# Shaping a minibinder against a Roseburia GGDEF domain

The target was a diguanylate cyclase (GGDEF) domain protein from Roseburia. Enzymes of this family make the bacterial messenger cyclic di-GMP.

Target sequence: MKMEEKAATDEMTGLYNKNKLLATIEKKTYDYQQVAIVYWDINRLKYVNDTYGHFAGDQMIVKVAQSIRIALGDAGMAFRYGGDEMLALIPGGTGETAEKMIKTWKQTLAAVQVDCEIPISAAVGYAIGEHEKLKNVIAEADRNMYACKHAGRNSTEK

The starting design was an 87-residue minibinder: RIERLERLSGRDEDLAEQVERFLEEHIDEIIAEMREKDEPQVLVLPAPLDDGSTATLYIRHSPEPGKLLVFVDAGPDPGPQFSIDEN

Predicted structure:
């Protein structure tokens, strides 16, 4: 069991990997119609890697993944989609569900990084839709996250 | 009262046993403190381990009424998870 789950999980973070996400997208039988997708992109990962080394960057990735796992609880599935991108799928989730999860996540991220010298943050966005169109919901969550990321990178920020 | 949320083996099993003892020892204090918190607040507790190291516990309210969720951080790998039934 645990050896077989390694094929579906990201070893660094313990989240599901991209292959598991793709299998979930292709699933034709499901117990829910509406889904909430929350999408994250870790801020300044390249800068931290370049300045403080890859160990520091890996710590950022692990801490963001931890904060997502805690904030999600048993409400859904969380995935590491790329090096600095993570996603949560919440079966039956609504806008209210996604917003509460994000609020919990912000507090959890602060808690998991109390002993870290390098501040950790991530851009976040969400979208609601149907599982049948899950690829579209993911793309919309990504766009919403991207819009927030660019708003947060105004000329007044580093 | 305290339920493990996943099957564990190896190091994770030993860690889970130590954390479970800590939770059992402090369960009334944990429940009392969590009644003072609203979502989305998280309780953070250090749990001493037998080898002198510390596991960090993150405790939050479950969407299921009357339950708490416990997450364990004892290193780079994800740790075990528990639920606490408040009743």
């Amino acid at each position: 069991m645990k050896m077989e789950e390694k094929a579906a999980t990201d070893e660094m973070t313990g989240l599901y990997n991209k292959n598991k996400l793709l299998a979930t997208i292709e699933k034709k039988t499901y117990d829910y119609q509406q889904v909430a997708i929350v999408y994250w992109d870790i801020n300044r990962l390249k800068y931290v890697n370049d300045t403080y080394g890859h160990f520091a960057g890996d710590q950022m990735i692990v801490k963001v993944a931890q904060s997502i796992r805690i904030a999600l609880g048993d409400a859904g599935m969380a995935f590491r989609y790329g090096g600095d991108e993570m996603l949560a799928l919440i079966p039956g989730g609504t806008g209210e569900t996604a917003e509460k999860m994000i609020k919990t996540w912000k507090q959890t991220l602060a808690a998991v990084q109390v002993d870290c010298e390098i501040p950790i943050s991530a851009a976040v966005g969400y979208a609601i839709g149907e599982h049948e169109k899950l690829k579209n919901v993911i793309a919309e969550a990504d766009r919403n996250m991207y819009a927030c990321k660019h708003a947060g990178r105004n000329s007044t920020e580093k | 009262r305290i339920e493990r949320l996943e099957r564990l083996s190896g190091r994770d099993e030993d860690l889970a046993e130590q954390v479970e003892r800590f939770l059992e020892e402090h369960i009334d204090e944990i429940i009392a403190e969590m009644r003072e918190k609203d979502e989305p607040q998280v309780l953070v507790l250090p749990a001493p381990l037998d080898d002198g190291s510390t596991a960090t516990l993150y405790i939050r309210h479950s969407p299921e009424p009357g339950k708490l969720l416990v997450f364990v951080d004892a290193g780079p790998d994800p740790g075990p998870q528990f639920s606490i039934d408040e009743n």

The site spanned two helical stretches of the target, one bearing Gln66, Arg69 and Ile70, the other running from Lys100 to Val112. Loop residues, including Gly73, Asp74 and Ala75, completed it. All structures and outcomes here were computed, and none was measured by experiment.

Each trial altered the best binder so far, called the working design, and was compared with it.

## Trial 1

Phenylalanine 71 was changed to tyrosine, and glycine 79 to phenylalanine. The binder's Phe71, on strand 4, lay against target Ile70 and Gly73, while its loop residue Gly79 had no lasting contact.

The predicted binding call was a loss, and the pair was dropped. The variant could not be placed reliably on the target. A buried hydroxyl or a bulkier loop might have been responsible.

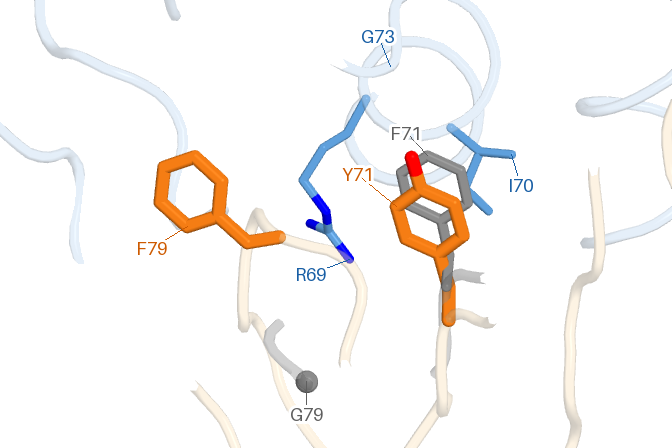
Binder substitutions Phe71 to tyrosine and Gly79 to phenylalanine near target Arg69, Ile70 and Gly73, with old side chains gray, new ones orange and target residues blue. Throughout, dashed lines are the polar contacts of just the one model drawn; a bond that most other predictions lack is treated as absent in the text.

## Trial 2

Phenylalanine 71, the binder's contact with target Ile70 and Gly73, was changed to tryptophan alone.

With this substitution, affinity was expected to fall, so phenylalanine stayed. No dependable pose emerged. Glycine lets a ring approach the target backbone closely, and the larger indole probably fitted that spot poorly.

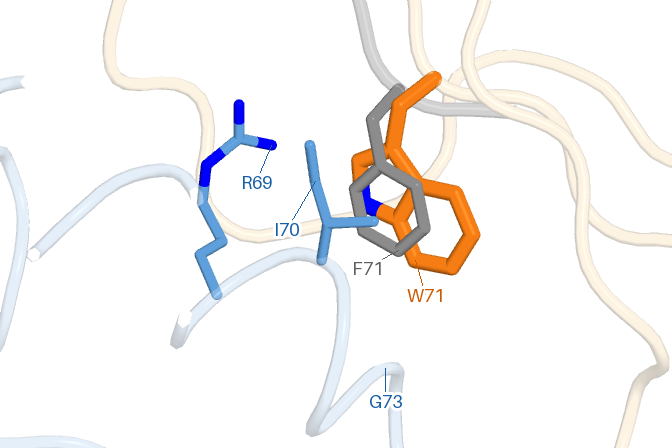
Binder Phe71 to tryptophan, beside target Arg69, Ile70 and Gly73.

## Trial 3

Tyrosine 58 was changed to valine, and proline 76 to threonine. The binder's Tyr58, on strand 3, rested on target Ile70 and Val112; its loop residue Pro76 grazed target Met12.

The pair was a predicted loss for binding and was discarded. The binding mode became uncertain. Valine may have been too short to bridge the two helices, although losing the rigid proline could also have mattered.

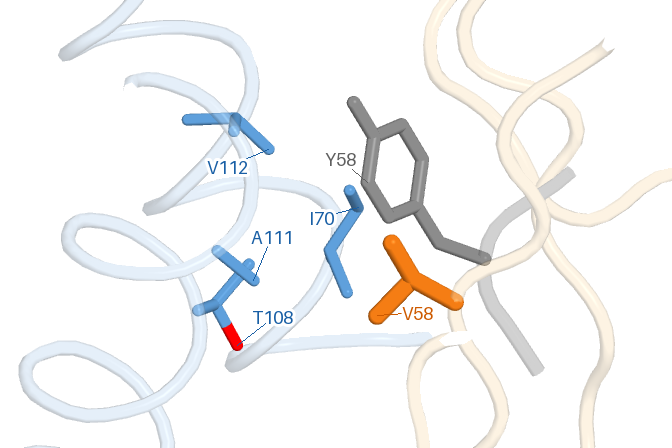
Binder Tyr58 to valine, with target Ile70, Thr108, Ala111 and Val112.

## Trial 4

Tyrosine 58 was changed to isoleucine, and arginine 60 to lysine. On the binder's strand 3, Tyr58 covered target Ile70 and Val112, while Arg60 leaned on target Ile70 and hydrogen-bonded to the backbone of that residue and Ala71.

The computed call was a loss, and neither was kept. The complex had no trustworthy arrangement. Isoleucine lacks a broad ring and lysine lacks arginine's forked hydrogen-bonding group, but their effects could not be separated.

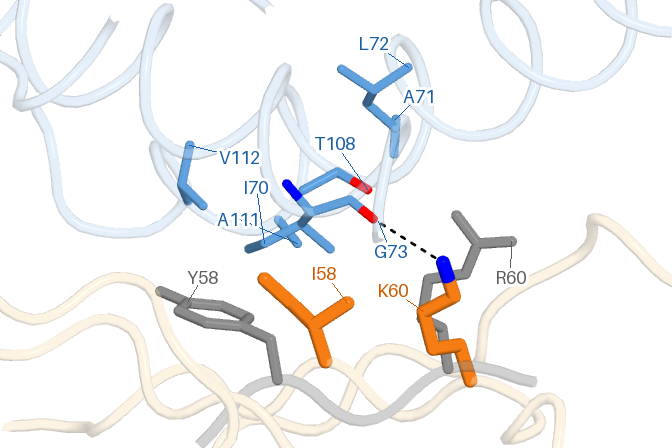
Binder Arg60 to lysine and Tyr58 to isoleucine, with target Ile70 to Gly73, Thr108, Ala111 and Val112.

## Trial 5

Proline 40 was changed to leucine, and tyrosine 58 to glutamate. The binder's loop residue Pro40 sat against target Lys103, Thr104 and Gln107, and its Tyr58 against target Ile70 and Val112.

Affinity was predicted to fall, and the variant was set aside. Its position on the target was unresolved. A carboxylate beside hydrophobic side chains was a plausible cause, as was a looser loop.

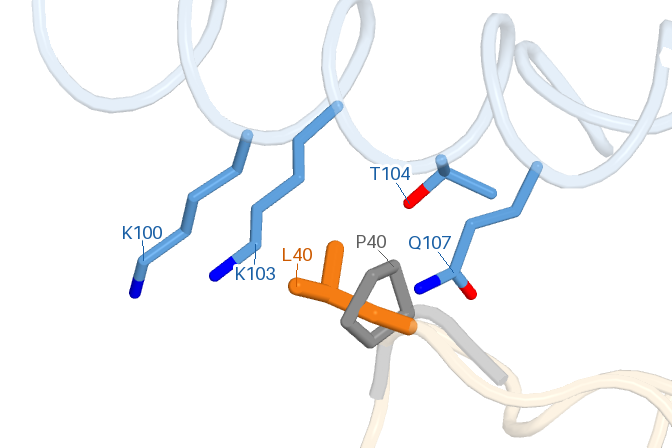
Binder Pro40 to leucine, with the variant laid onto the earlier pose near target Lys100, Lys103, Thr104 and Gln107.

## Trial 6

Valine 44, on the binder's strand 2, was changed to glutamine. It had only brushed target Ala111.

Glutamine was a modelled loss for binding and was rejected. No convincing complex formed. So light a contact hardly explained this, though a longer, polar side chain may have crowded the interface or unsettled the strand.

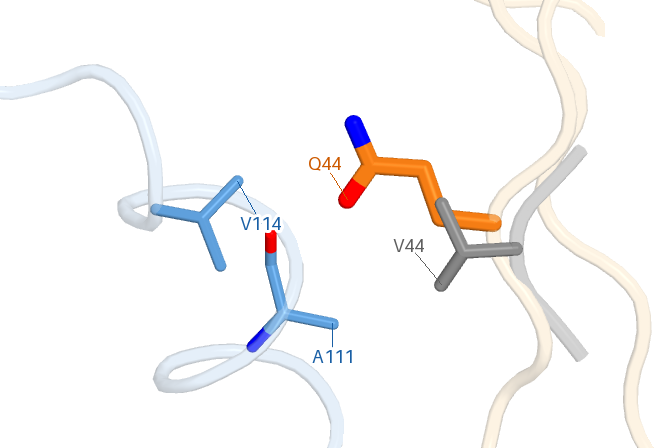
Binder Val44 to glutamine, near target Ala111 and Val114.

## Trial 7

Leucine 8, a binder loop residue with no persistent target contact, was changed to histidine.

The predicted call was essentially no change, and leucine was retained. Histidine likewise made no steady contact. Elsewhere, binder Gln81 gained a hydrogen bond to target Arg69, while binder Pro40 left target Lys103 and binder Asp73 lost its hydrogen bond to target Gln66. These shifts apparently mattered little overall.

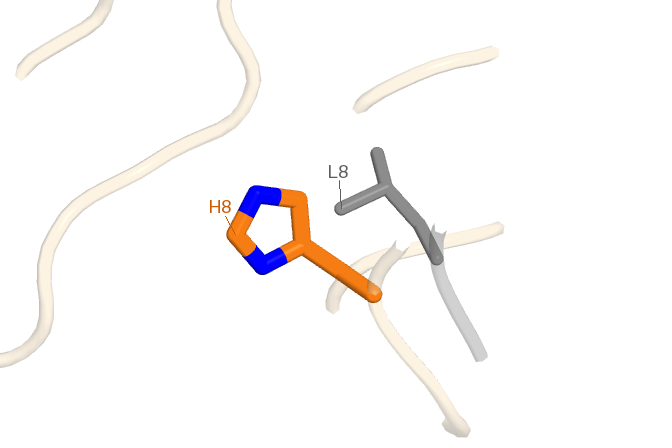
Binder Leu8 to histidine, with the old binder laid onto the new pose and no target residue close enough to draw.

## Trial 8

Phenylalanine 71 was changed to threonine, and proline 80 to tryptophan. The binder's Phe71 met target Ile70 and Gly73, whereas its loop residue Pro80 had no regular partner.

A binder carrying both was expected to lose affinity, and neither went forward. Docking became unreliable. Threonine probably could not cover the surface that phenylalanine had, but the new tryptophan remained a possible cause.

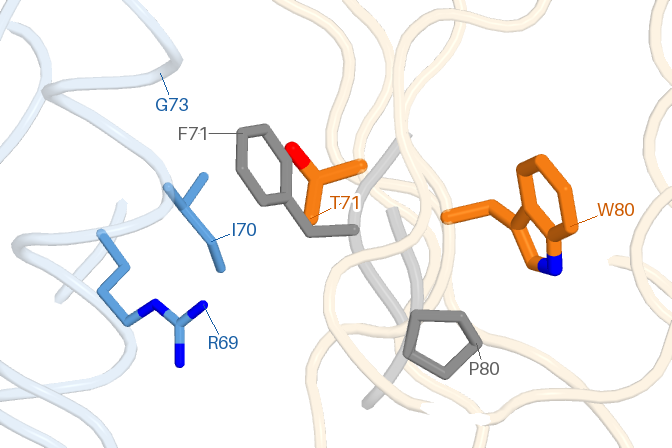
Binder Phe71 to threonine and Pro80 to tryptophan, with target Arg69, Ile70 and Gly73.

## Trial 9

Arginine 60 was changed to valine. This binder residue had touched target Ile70 and hydrogen-bonded to the target backbone at Ile70 and Ala71.

Valine was a large predicted gain for binding, and the variant became the working design. Val60 only skimmed target Ile70 and Thr104, but the pose shifted. Binder Gln41 settled against target Lys103 and Thr104, which binder Pro40 had left, and binder Val42 gained a backbone hydrogen bond to target Gln107. The hydrogen bond from binder Asp73 to target Gln66 disappeared.

Removing a long, charged side chain probably let the binder seat itself better, and valine also suits a strand. Arginine's hydrogen bonds had apparently been worth less than the room it occupied.

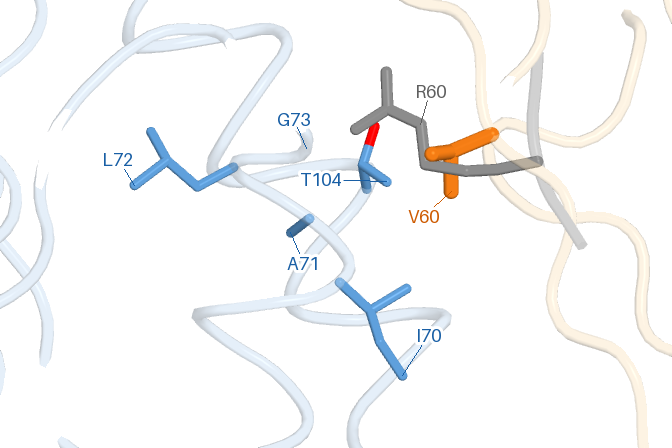
Binder Arg60 to valine, with target Ile70 to Gly73 and Thr104.

## Trial 10

Aspartate 85, on the binder's strand 5, was changed to serine. It had no sustained contact with the target.

The computed call was about even, so aspartate stayed. Serine found no partner either, suggesting that this charge contributed little.

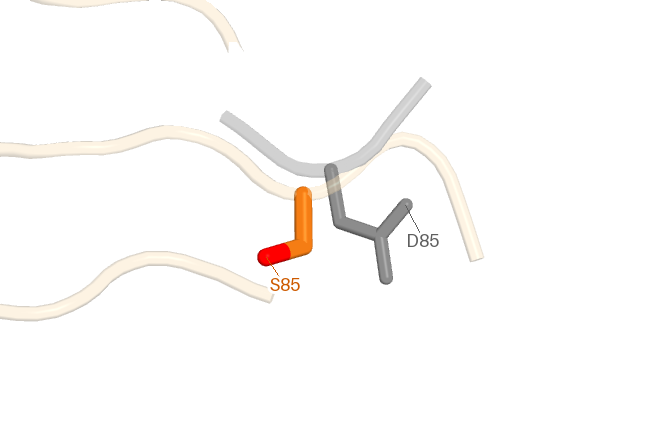
Binder Asp85 to serine, with no target residue close enough to draw.

## Trial 11

Proline 76 was changed to arginine. In the working design, this binder loop residue lightly touched target Arg69.

Affinity was expected to hold roughly steady, and the substitution was not adopted. Arginine made the same glancing contact. An exposed side chain could presumably point into solvent and avoid the nearby positive charge.

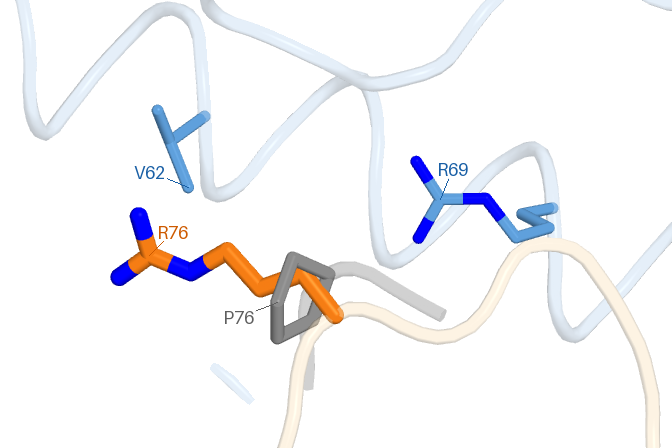
Binder Pro76 to arginine, near target Val62 and Arg69.

## Trial 12

Valine 44 was changed to methionine, and glycine 75 to serine. The binder's Val44 grazed target Ala111, and its loop residue Gly75 made a backbone hydrogen bond to target Arg69.

The pair was a predicted loss for binding and was dropped. Met44 pressed against target Ala111, but Ser75 had no steady contact. Backbone hydrogen bonds from binder Val42 to target Gln107 and from binder Ala74 to target Gln66 vanished, although binder Asp73 regained its bond to target Gln66. Either methionine's length or serine's narrower range of backbone shapes could have disturbed the fit.

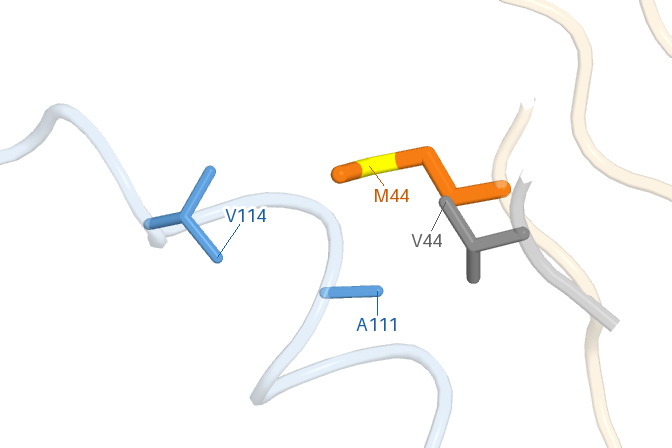
Binder Val44 to methionine, near target Ala111 and Val114.

## Trial 13

Valine 42 was changed to alanine, and aspartate 77 to tyrosine. Both binder loop residues made backbone hydrogen bonds: Val42 to target Gln107, against which it also rested, and Asp77 to target Arg69.

The modelled call was a large loss, and both were discarded. No credible pose remained. Backbone bonds need no particular side chain, so one or both substitutions may have changed the shape of the loops presenting them.

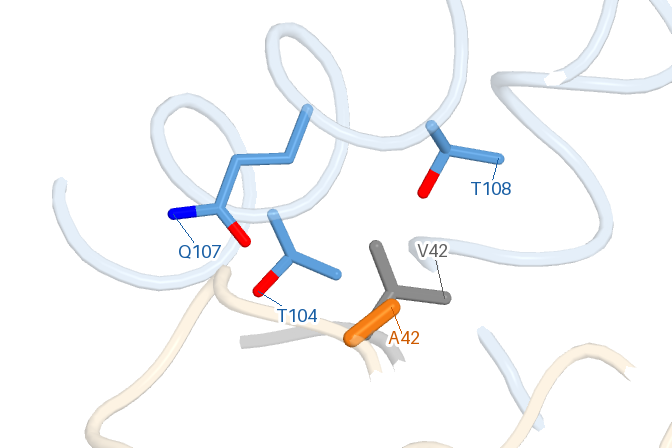
Binder Val42 to alanine, with the variant laid onto the earlier pose near target Thr104, Gln107 and Thr108.

## Trial 14

Proline 40, in a binder loop that it left just touching target Gln107, was changed to glutamate.

With glutamate there, affinity was predicted to fall sharply, so proline stayed. Glu40 lay against target Lys103 and Thr104 and made a backbone hydrogen bond to the latter, while binder Glu39 formed a salt bridge with target Lys100. However, binder Gln41 lost its packing on target Lys103 and Thr104 and its backbone bond to target Gln107. Proline had probably held the loop in a shape that the new contacts could not compensate for losing.

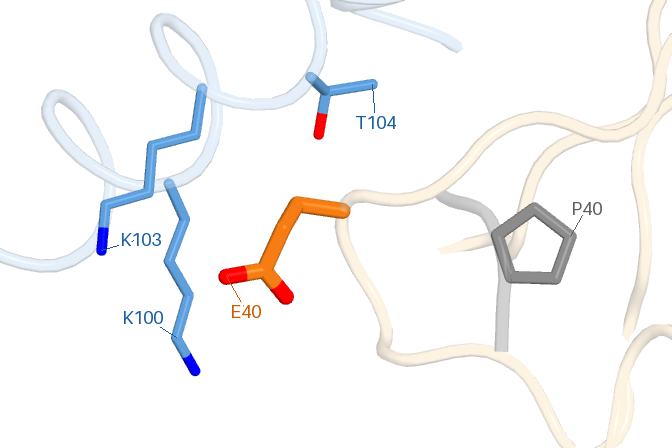
Binder Pro40 to glutamate, with the old binder laid onto the new pose near target Lys100, Lys103 and Thr104.

## Trial 15

Tyrosine 58, the binder's bridge between target Ile70 and Val112, was changed to threonine alone.

Threonine was a large computed loss for binding and was rejected. The binder no longer had a well-defined placement. Together with the valine, isoleucine and glutamate variants, this suggested that the patch needed a broad aromatic ring.

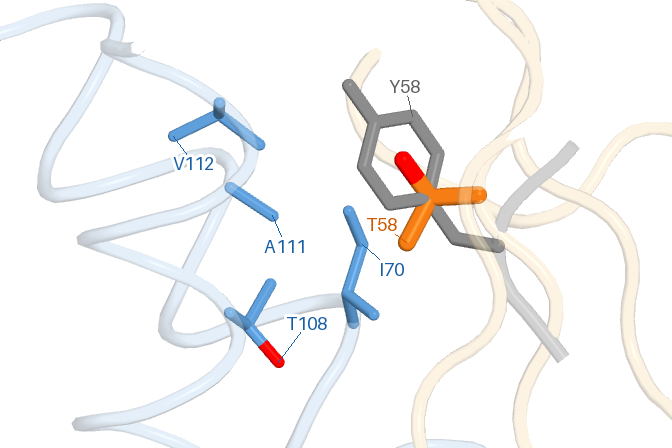
Binder Tyr58 to threonine, with target Ile70, Thr108, Ala111 and Val112.

## Trial 16

Valine 44, in slight contact with target Ala111, was changed to methionine with no other substitution in the binder.

The predicted call was a loss, and valine remained. Met44 packed against target Ala111 and the pose shifted. Binder Gln41 came away from target Lys103 and Gln107, and binder Val42 lost its backbone bond to target Gln107, while binder Asp73 again bonded to target Gln66. Methionine was thus unfavorable even without Ser75. Like glutamine, it may have been too long for the space.

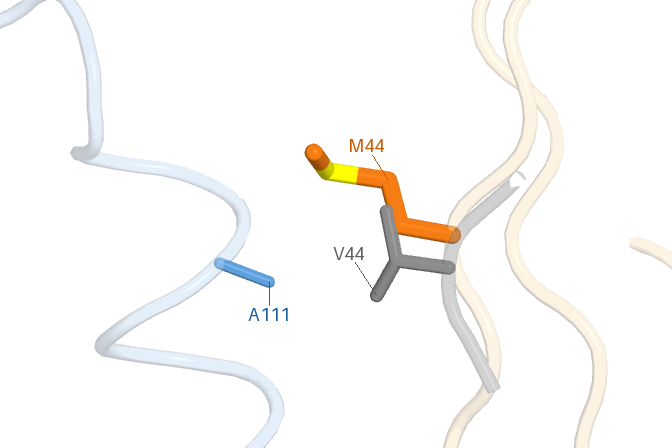
Binder Val44 to methionine, beside target Ala111.

## Trial 17

Tyrosine 58 was changed to phenylalanine, and proline 63 to alanine. The binder's Tyr58 lay on target Ile70 and Val112, and its loop residue Pro63 on target Ala75.

Affinity was expected to rise, and the pair entered the working design. Phe58 and Ala63 preserved those contacts, and Ala63 added a backbone hydrogen bond to target Asp74, although binder Lys67 lost its salt bridge to that residue. Phenylalanine keeps the ring without a hydroxyl to bury, and alanine supplies the backbone NH that proline lacks. Either could have helped; neither was tested alone.

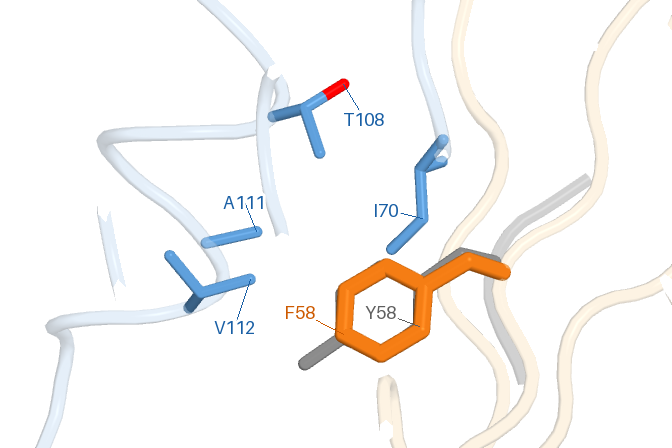
Binder Tyr58 to phenylalanine, with target Ile70, Thr108, Ala111 and Val112.

## What the target wants from a binder

The best design carried arginine 60 to valine, tyrosine 58 to phenylalanine and proline 63 to alanine. Its interface was modelled with confidence, and its predicted binding was far better than that of the starting design.

Final sequence: RIERLERLSGRDEDLAEQVERFLEEHIDEIIAEMREKDEPQVLVLPAPLDDGSTATLFIVHSAEPGKLLVFVDAGPDPGPQFSIDEN

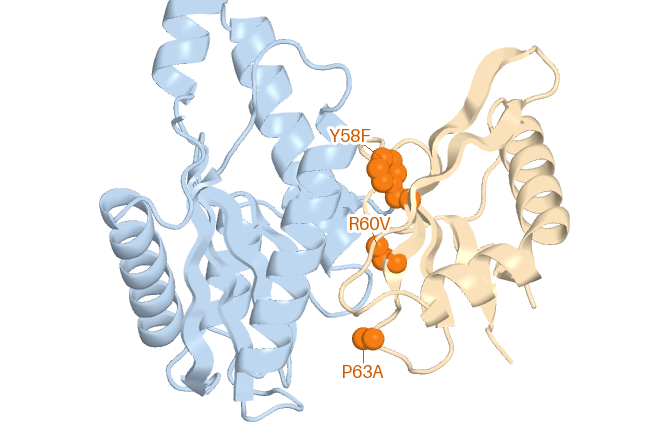
The final complex, with the target pale blue, the binder pale orange and side chains that differ from the start as orange spheres.

The predictions favored an aromatic center, with binder Phe58 on target Ile70 and Val112, and binder Phe71 on target Arg69, Ile70 and Gly73. Position 58 accepted tyrosine or phenylalanine, whereas every variant tried at 71 fared worse. Nearby, compact valine was preferred at binder positions 44 and 60.

Loops secured the edges. Binder Glu39 paired with target Lys100, binder Pro40 lay along target Lys100, Lys103 and Thr104, and binder Val42 bonded to target Gln107. Binder Ser62 and Ala63 hydrogen-bonded to target Asp74, with binder Leu69 packed alongside. The backbone of binder Ala74 engaged target Gln66, and that of binder Gly75 and Asp77 engaged target Arg69.

The predictions argued for keeping those loop shapes and for avoiding non-aromatic residues at binder position 58, tryptophan at 71, long side chains at 44, arginine at 60 and glutamate at 40.